The starting design is a 74-residue minibinder that lays four strands and their connecting loops against a bacterial RimJ/RimL family protein N-acetyltransferase.

Target sequence: MIRLIQHTDAERIWSLVELNRKYLRKWLPWLDGNISINDTRKFITDSLTGYEQKTSMVHVIIDNQVCGICGFNSFNPSINAGFIGCWISEEYQGKGLVTEACRALEDIGFGPLGLNKIEIHVADGNIPSRKVAERLGYVETGSILDAEWLYDHYVDHVIYCKRNPANNKLHRTPANSAGATR

Starting design: MRRRRKFSLIRRFLRREPIPREELEEFLESNGFSVWYNPWRRIMYARDEEDPDILLIFHFDRDGFVVAEAYQRR

Backbone model:
């Protein structure tokens, strides 16, 4: 189950970060800059501001308790795309919770938000996250070399893409014939 | 369309340290890039609207200044 992040989630999220710091640091670049609950509160405030401004949409993952975060970390409105990011407590891995959370985000993204496509960018070596994207039926469409500076080194990202199923009914729509170039 | 010229302008702009995110975003948009930012990872992406195979990537510290950059052609 997922729901929009709330200010009252601060203590729980902070405790998850503290309990899982070494585990999360492997692939997440922000652990060294999140050193107090005030940093978590700032993240929540910024997330809610992004929700109001339609630049992000941040949820919590719930399995009896908040156990992680998921959401659209950003949008590219010029191509009507949303970008999913997630993390979960190590204790809650292997239960299908991230897969379920991503399905719920797809329903929001392709339904009410009307996104044309959703992308998941995963560090090349993050095999568990790659398996989630593959299990969800995302297609590997490319990679970005040196996509992220992770503390002291670059990592490549693999790009996983899913197009809105409602838009797949009619493909190869003819291009506008006026103003054709090249 | 001069890919080398755009890249040279960007490199020259980046040598003018320090560069805040908002200033870089404005510069890129003024030079024909579609820009978007992932605040969770502090990564900015810029895609050349004239040559969509070109993608620029910029990394930011927690204070909002560029600390690294990369690019690729698809």
């Amino acid at each position: 189950m997922i729901r929009l992040i709330q200010h009252t989630d601060a203590e729980r999220i902070w405790s998850l970060v503290e309990l899982n710091r070494k585990y999360l640091r492997k692939w997440l670049p922000w652990l060294d800059g999140n050193i107090s609950i005030n940093d978590t509160r700032k993240f929540i405030t910024d997330s809610l501001t992004g929700y109001e401004q339609k630049t992000s949409m941040v949820h919590v993952i719930i399995d009896n308790q908040v156990c992680g975060i998921c959401g659209f970390n950003s949008f590219n409105p010029s191509i009507n795309a949303g970008f999913i990011g997630c993390w979960i407590s190590e204790e809650y891995q292997g239960k299908g919770l991230v897969t379920e959370a991503c399905r719920a985000l797809e329903d929001i993204g392709f339904g009410p938000l009307g996104l044309n496509k959703i992308e998941i960018h995963v560090a090349d070596g993050n095999i568990p996250s790659r398996k989630v994207a593959e299990r969800l039926g995302y297609v590997e469409t490319g990679s970005i070399l040196d996509a992220e500076w992770l503390y002291d080194h670059y990592v490549d990202h693999v790009i996983y893409c899913k197009r809105n199923p409602a838009n797949n009914k009619l493909h190869r729509t003819p291009a506008n014939s006026a103003g054709a170039t090249r | 369309m001069r890919r080398r010229r755009k890249f040279s302008l960007i490199r020259r702009f980046l040598r003018r340290e320090p560069i805040p995110r908002e200033e870089l975003e404005e510069f890129l948009e003024s030079n024909g890039f579609s820009v978007w930012y992932n605040p969770w990872r502090r990564i900015m992406y810029a895609r050349d609207e004239e040559d969509p195979d070109i993608l620029l990537i910029f990394h930011f510290d927690r204070d909002g200044f560029v600390v690294a950059e990369a690019y690729q052609r698809r």

From a loop, binder Trp40 reaches in among target Phe43, Val58, Ile69, Cys70, Asn73 and Gly85, while its neighbour Arg41 pairs with target Glu148. The binder's first strand meets target Asn73, Asn76, Ser78 and Phe83, and its other strands follow the target between Ser143 and Tyr154. Every structure and effect on binding here comes from computation, not experiment. Each mutant is built on, and compared with, the best design so far, called the template.

Honestly, the mutant with glutamate in place of Val67 looks like a large step backward in predicted binding. Val67, on the binder's fourth strand, holds no lasting contact with the target, yet the mutant cannot be placed reliably. No lost contact explains this, though the new charge may disturb the binder's own fold.

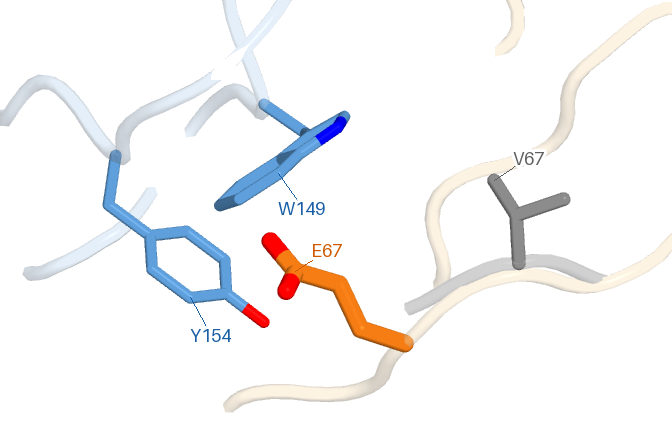
Glutamate in place of Val67, overlaid on the template's pose near target Trp149 and Tyr154, with the old side chain gray, the new one orange and target residues blue. In every panel, a dashed line is a polar contact in that particular model; the text counts only contacts that most of the models share.

Leucine in place of Tyr37 with lysine in place of Asn38, outcome: binder predicted to be far looser than the template. On the first strand, Tyr37 only grazes target Asn73 and Ser74, whereas Asn38 rests against Asn73 and hydrogen-bonds to it. The mutant has no dependable pose. A long, charged lysine may be a poor substitute in that amide pairing, but either swap could be responsible.

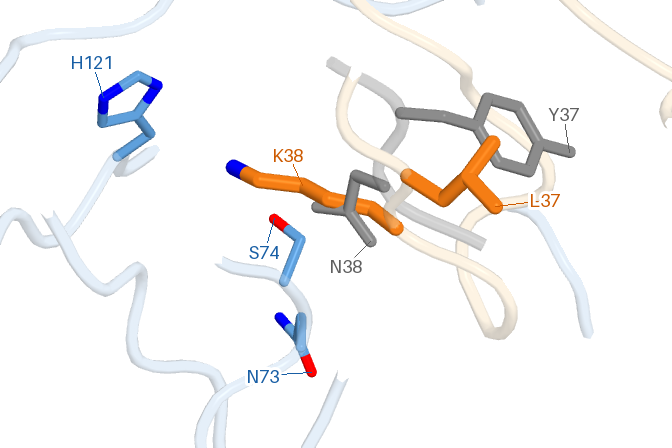
Leucine in place of Tyr37 and lysine in place of Asn38, with target Asn73, Ser74 and His121.

With valine in place of Gln72, the modelled grip on the target is looser than before. This fourth-strand glutamine hydrogen-bonds to the backbone of target Ser143 and Leu145 and leans on Ile144. Valine's side chain cannot make such bonds, a plausible cause, although where the mutant sits is uncertain.

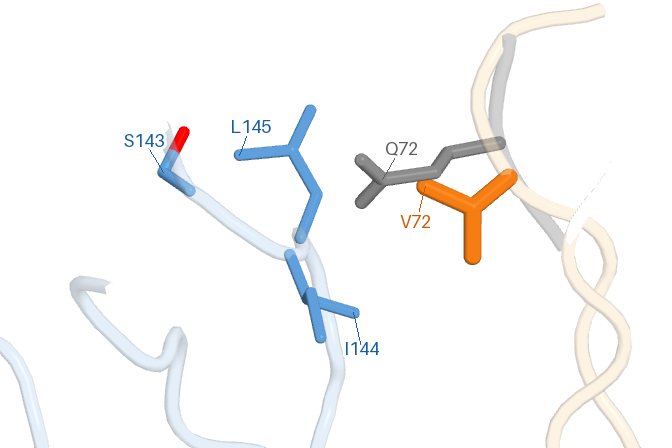
Valine in place of Gln72, with target Ser143, Ile144 and Leu145.

The mutant with lysine in place of Arg41 looks like a step backward in the prediction. The loop arginine hydrogen-bonds to the backbone of target Trp27, lies against Pro29 and Glu148, and forms a salt bridge with Glu148. Lysine keeps the charge but lacks the broad, flat guanidinium group, which may matter here. No trustworthy placement emerges to show its contacts.

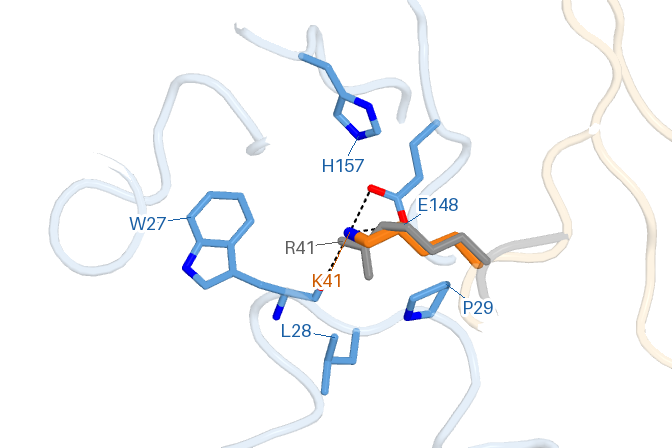
Lysine in place of Arg41, with target Trp27, Pro29 and Glu148.

For leucine in place of Ile43 with valine in place of Ala68, the computed outcome is a far looser binder than the template. Second-strand Ile43 touches target Glu148, and fourth-strand Ala68 touches target Tyr154. Shifting a branch at one and adding bulk at the other may spoil a close fit, but the mutant's pose is unresolved and the effects cannot be separated.

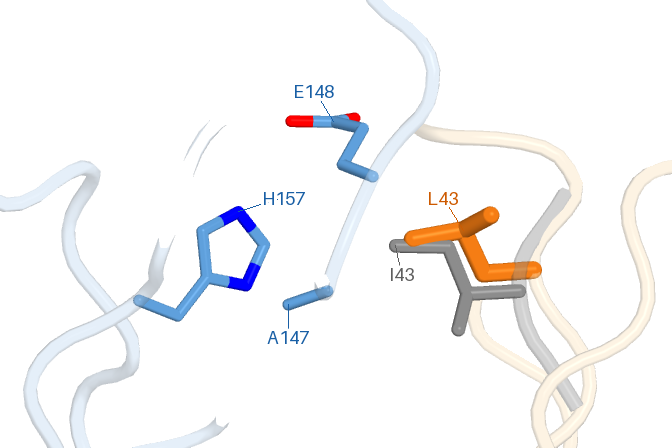
Leucine in place of Ile43, with target Ala147, Glu148 and His157.

With only leucine in place of Ala68, the predicted grip is looser than the template's. Alanine's methyl group sits against target Tyr154, and the leucine mutant finds no convincing position. Both larger residues tried here appear in poorer designs, suggesting little spare room beside that ring.

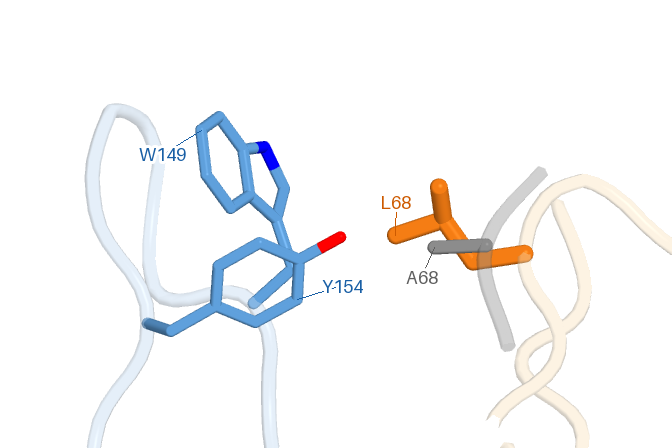
Leucine in place of Ala68, with target Trp149 and Tyr154.

Honestly, the mutant with serine in place of His59 looks like a large improvement in predicted binding, and it becomes the template. On the third strand, histidine presses against target Glu148 and Trp149 and hydrogen-bonds to the Trp149 backbone. Serine keeps that bond and gives up the packing. Elsewhere, binder Ala68 gains contact with Trp149, and binder Arg62 loses its hydrogen bond to the backbone of target Gly33. Perhaps removing the bulky ring lets the strands settle better against the target.

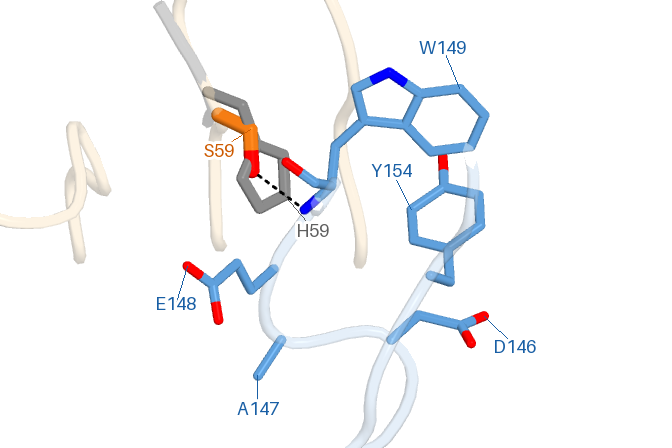
Serine in place of His59, with target Ala147, Glu148, Trp149 and Tyr154.

Glutamine in place of Arg42 with lysine in place of Leu55, outcome: binder expected to be far looser than the template. On the second strand, either residue at position 42 merely brushes target Pro29 and Trp30. On the third, Leu55 packs against target Ile144, whereas lysine makes no persistent contact. Losing that hydrophobic pairing seems the likelier cause, though neither swap is tested alone.

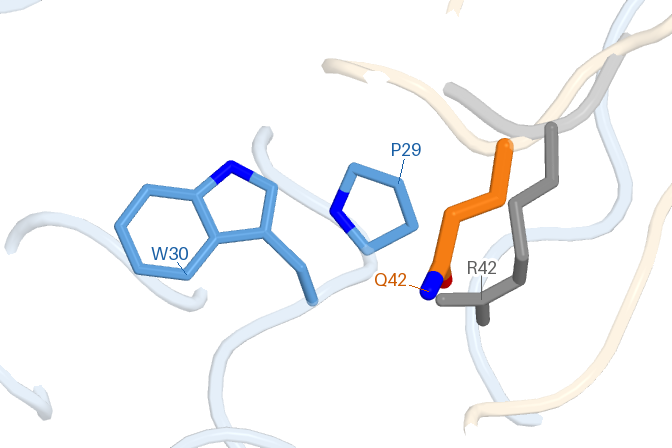
Glutamine in place of Arg42, with target Pro29 and Trp30.

With glutamine in place of Tyr45 and histidine in place of Arg62, the computed grip is far looser than before. Second-strand Tyr45 lightly touches target His121, Ile144 and His157, and Arg62, in a loop, rests on target Gly33. The mutant cannot be positioned with confidence, and these modest contacts do not readily explain so large a loss.

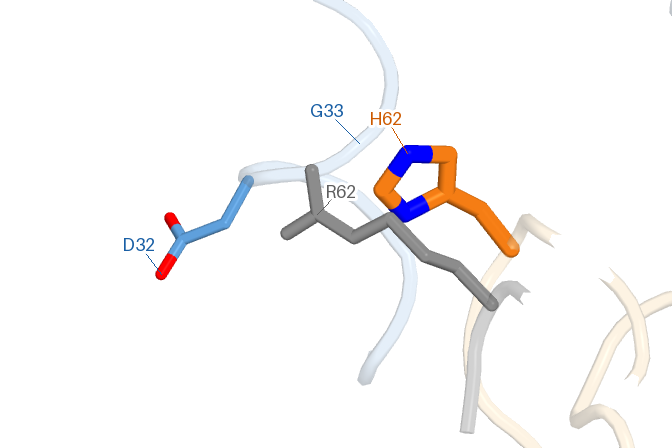
Histidine in place of Arg62, with target Asp32 and Gly33.

The mutant with asparagine in place of Arg41 and valine in place of Tyr45 looks like a long step backward in modelled binding. Its pose is uncertain, but a short, neutral asparagine cannot reproduce the salt bridge to target Glu148. Valine also removes the ring that skims target His121, Ile144 and His157. Both mutants lacking Tyr45 fare badly, though each carries a second swap.

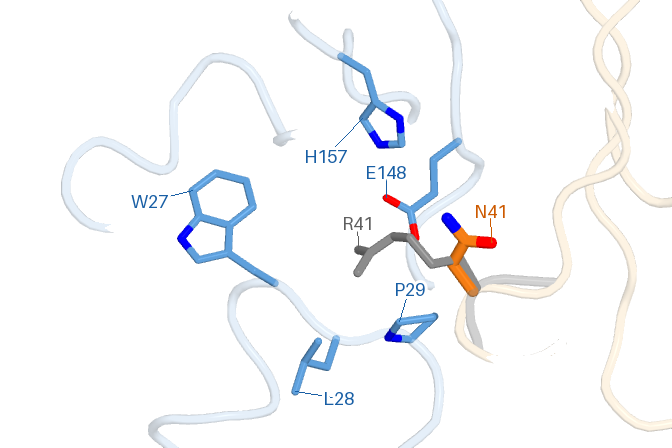
Asparagine in place of Arg41, overlaid on the template's pose near target Trp27, Pro29 and Glu148.

For lysine in place of Arg41, now on the Ser59 template, the predicted outcome is a looser binder. Lysine keeps the hydrogen bond to the target's Trp27 backbone, the contact with Pro29 and the salt bridge to Glu148, and it adds packing against Glu148. The contacts therefore do not explain the loss. Arginine may simply reach the same partners with better geometry.

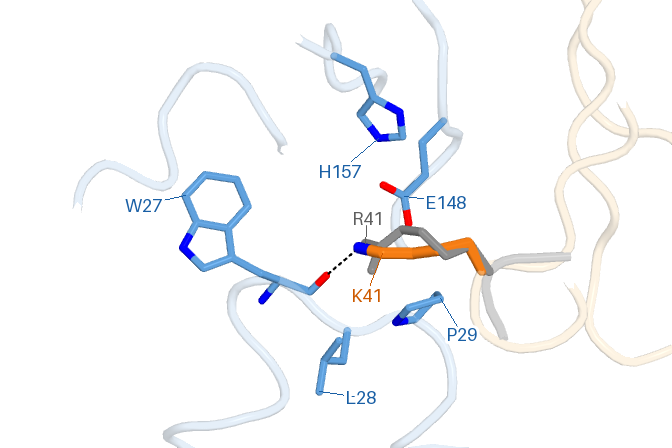
Lysine in place of Arg41 on the Ser59 template, with target Trp27, Pro29 and Glu148.

With valine in place of Gln72 on this template, the expected grip is looser than before. Valine still meets target Ile144, but glutamine's hydrogen bond to the Ser143 backbone is gone. The swap has now lost on two templates, which suggests that hydrophobic contact alone does not replace the polar tip.

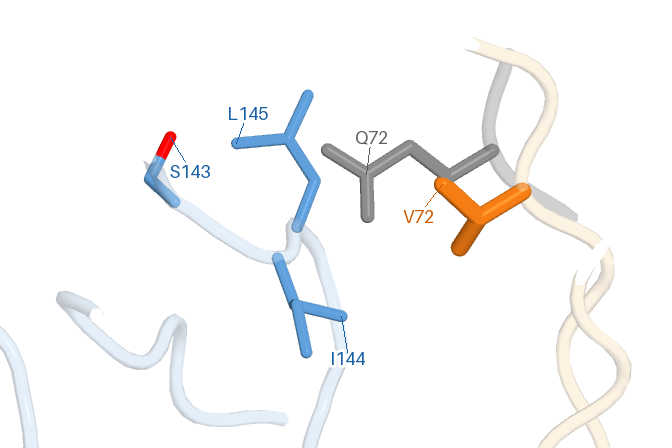
Valine in place of Gln72 on the Ser59 template, with target Ser143, Ile144 and Leu145.

Honestly, the mutant with methionine in place of Trp40 looks like a major setback for predicted binding. Tryptophan's indole occupies the largely hydrophobic pocket formed by target Phe43, Val58, Ile69, Cys70, Asn73 and Gly85. With methionine, no reliable arrangement of the complex appears. A thin, flexible chain probably cannot cover the surface that the fused rings do.

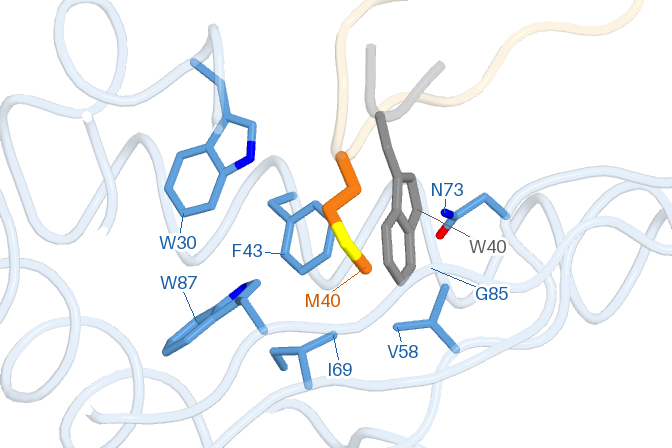
Methionine in place of Trp40, with target Phe43, Val58, Ile69, Asn73 and Gly85.

Leucine in place of Trp40, outcome: binder computed to be far looser than the template. Leucine is much shorter than the tryptophan that spans the pocket, and this mutant also lacks a settled pose. Taken with methionine, it suggests that the site needs size and a flat shape as well as hydrophobicity.

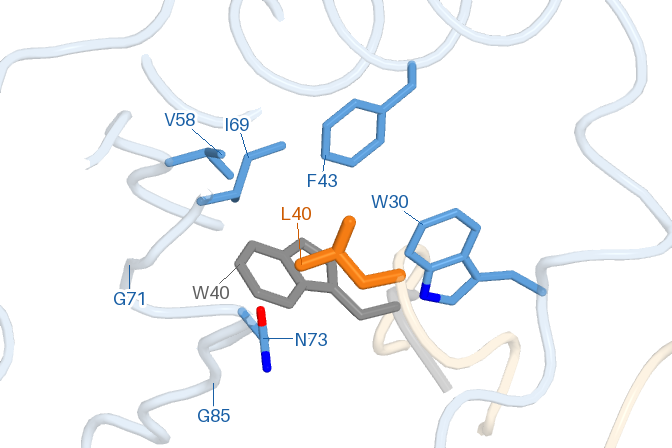
Leucine in place of Trp40, with target Phe43, Val58, Ile69, Gly71 and Asn73.

With asparagine in place of both Ser34 and Ser59, the predicted grip is tighter than before, and both swaps are kept. On the first strand, Asn34 retains serine's hydrogen bond to target Ser78 and adds one to Asn76. Binder Asn59 keeps the bond to the target's Trp149 backbone, adds one to the Ala147 backbone, and packs against Glu148 and Trp149. An amide reaches further than a hydroxyl yet is smaller than histidine's ring, so it may add bonds without crowding. How the gain divides between the swaps is unknown.

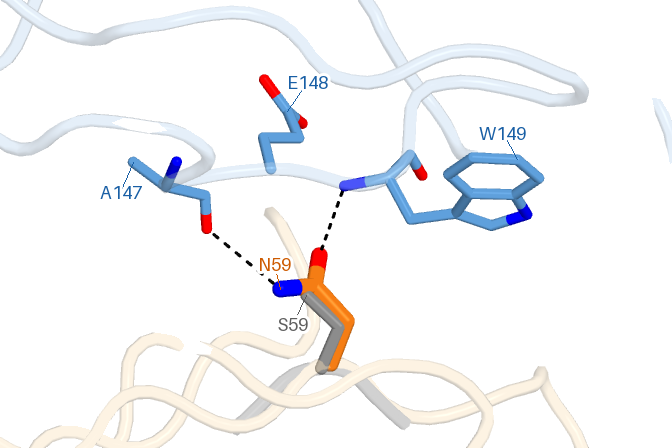
Asparagine in place of Ser59, with target Ala147, Glu148 and Trp149.

This mutant is the best design overall and is predicted to bind far better than the start. It differs from the start only by asparagine in place of Ser34 and of His59.

Final design: MRRRRKFSLIRRFLRREPIPREELEEFLESNGFNVWYNPWRRIMYARDEEDPDILLIFNFDRDGFVVAEAYQRR

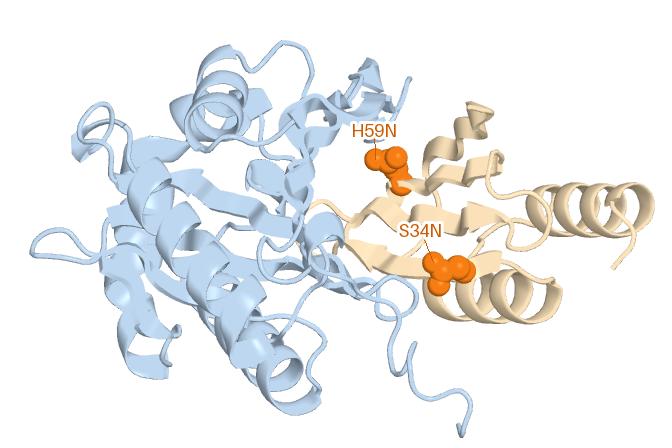
The whole final complex, with the target pale blue, the binder pale orange, and binder Asn34 and Asn59 as orange spheres.

For this target, the predictions favor a large aromatic anchor, tryptophan at binder position 40, in the pocket around target Phe43, Val58 and Ile69. Beside it they favor arginine at 41, linking the target's Trp27 backbone and Glu148. Along the target's backbone from Ser143 to Trp149, they prefer hydrogen-bonding side chains: a compact asparagine or serine at 59, and glutamine at 72. Asparagine at 34 appears to suit target Asn76 and Ser78. The favored designs also keep a small alanine at 68 against target Trp149 and Tyr154, and keep Leu55 and Tyr45 by target Ile144 and Asn38 by target Asn73, although the evidence for positions 34, 38, 45 and 55 comes only from paired swaps. The predictions argue against methionine or leucine at 40, lysine at 41 despite its matching charge, histidine at 59, glutamate at 67, added bulk at 68 and valine at 72.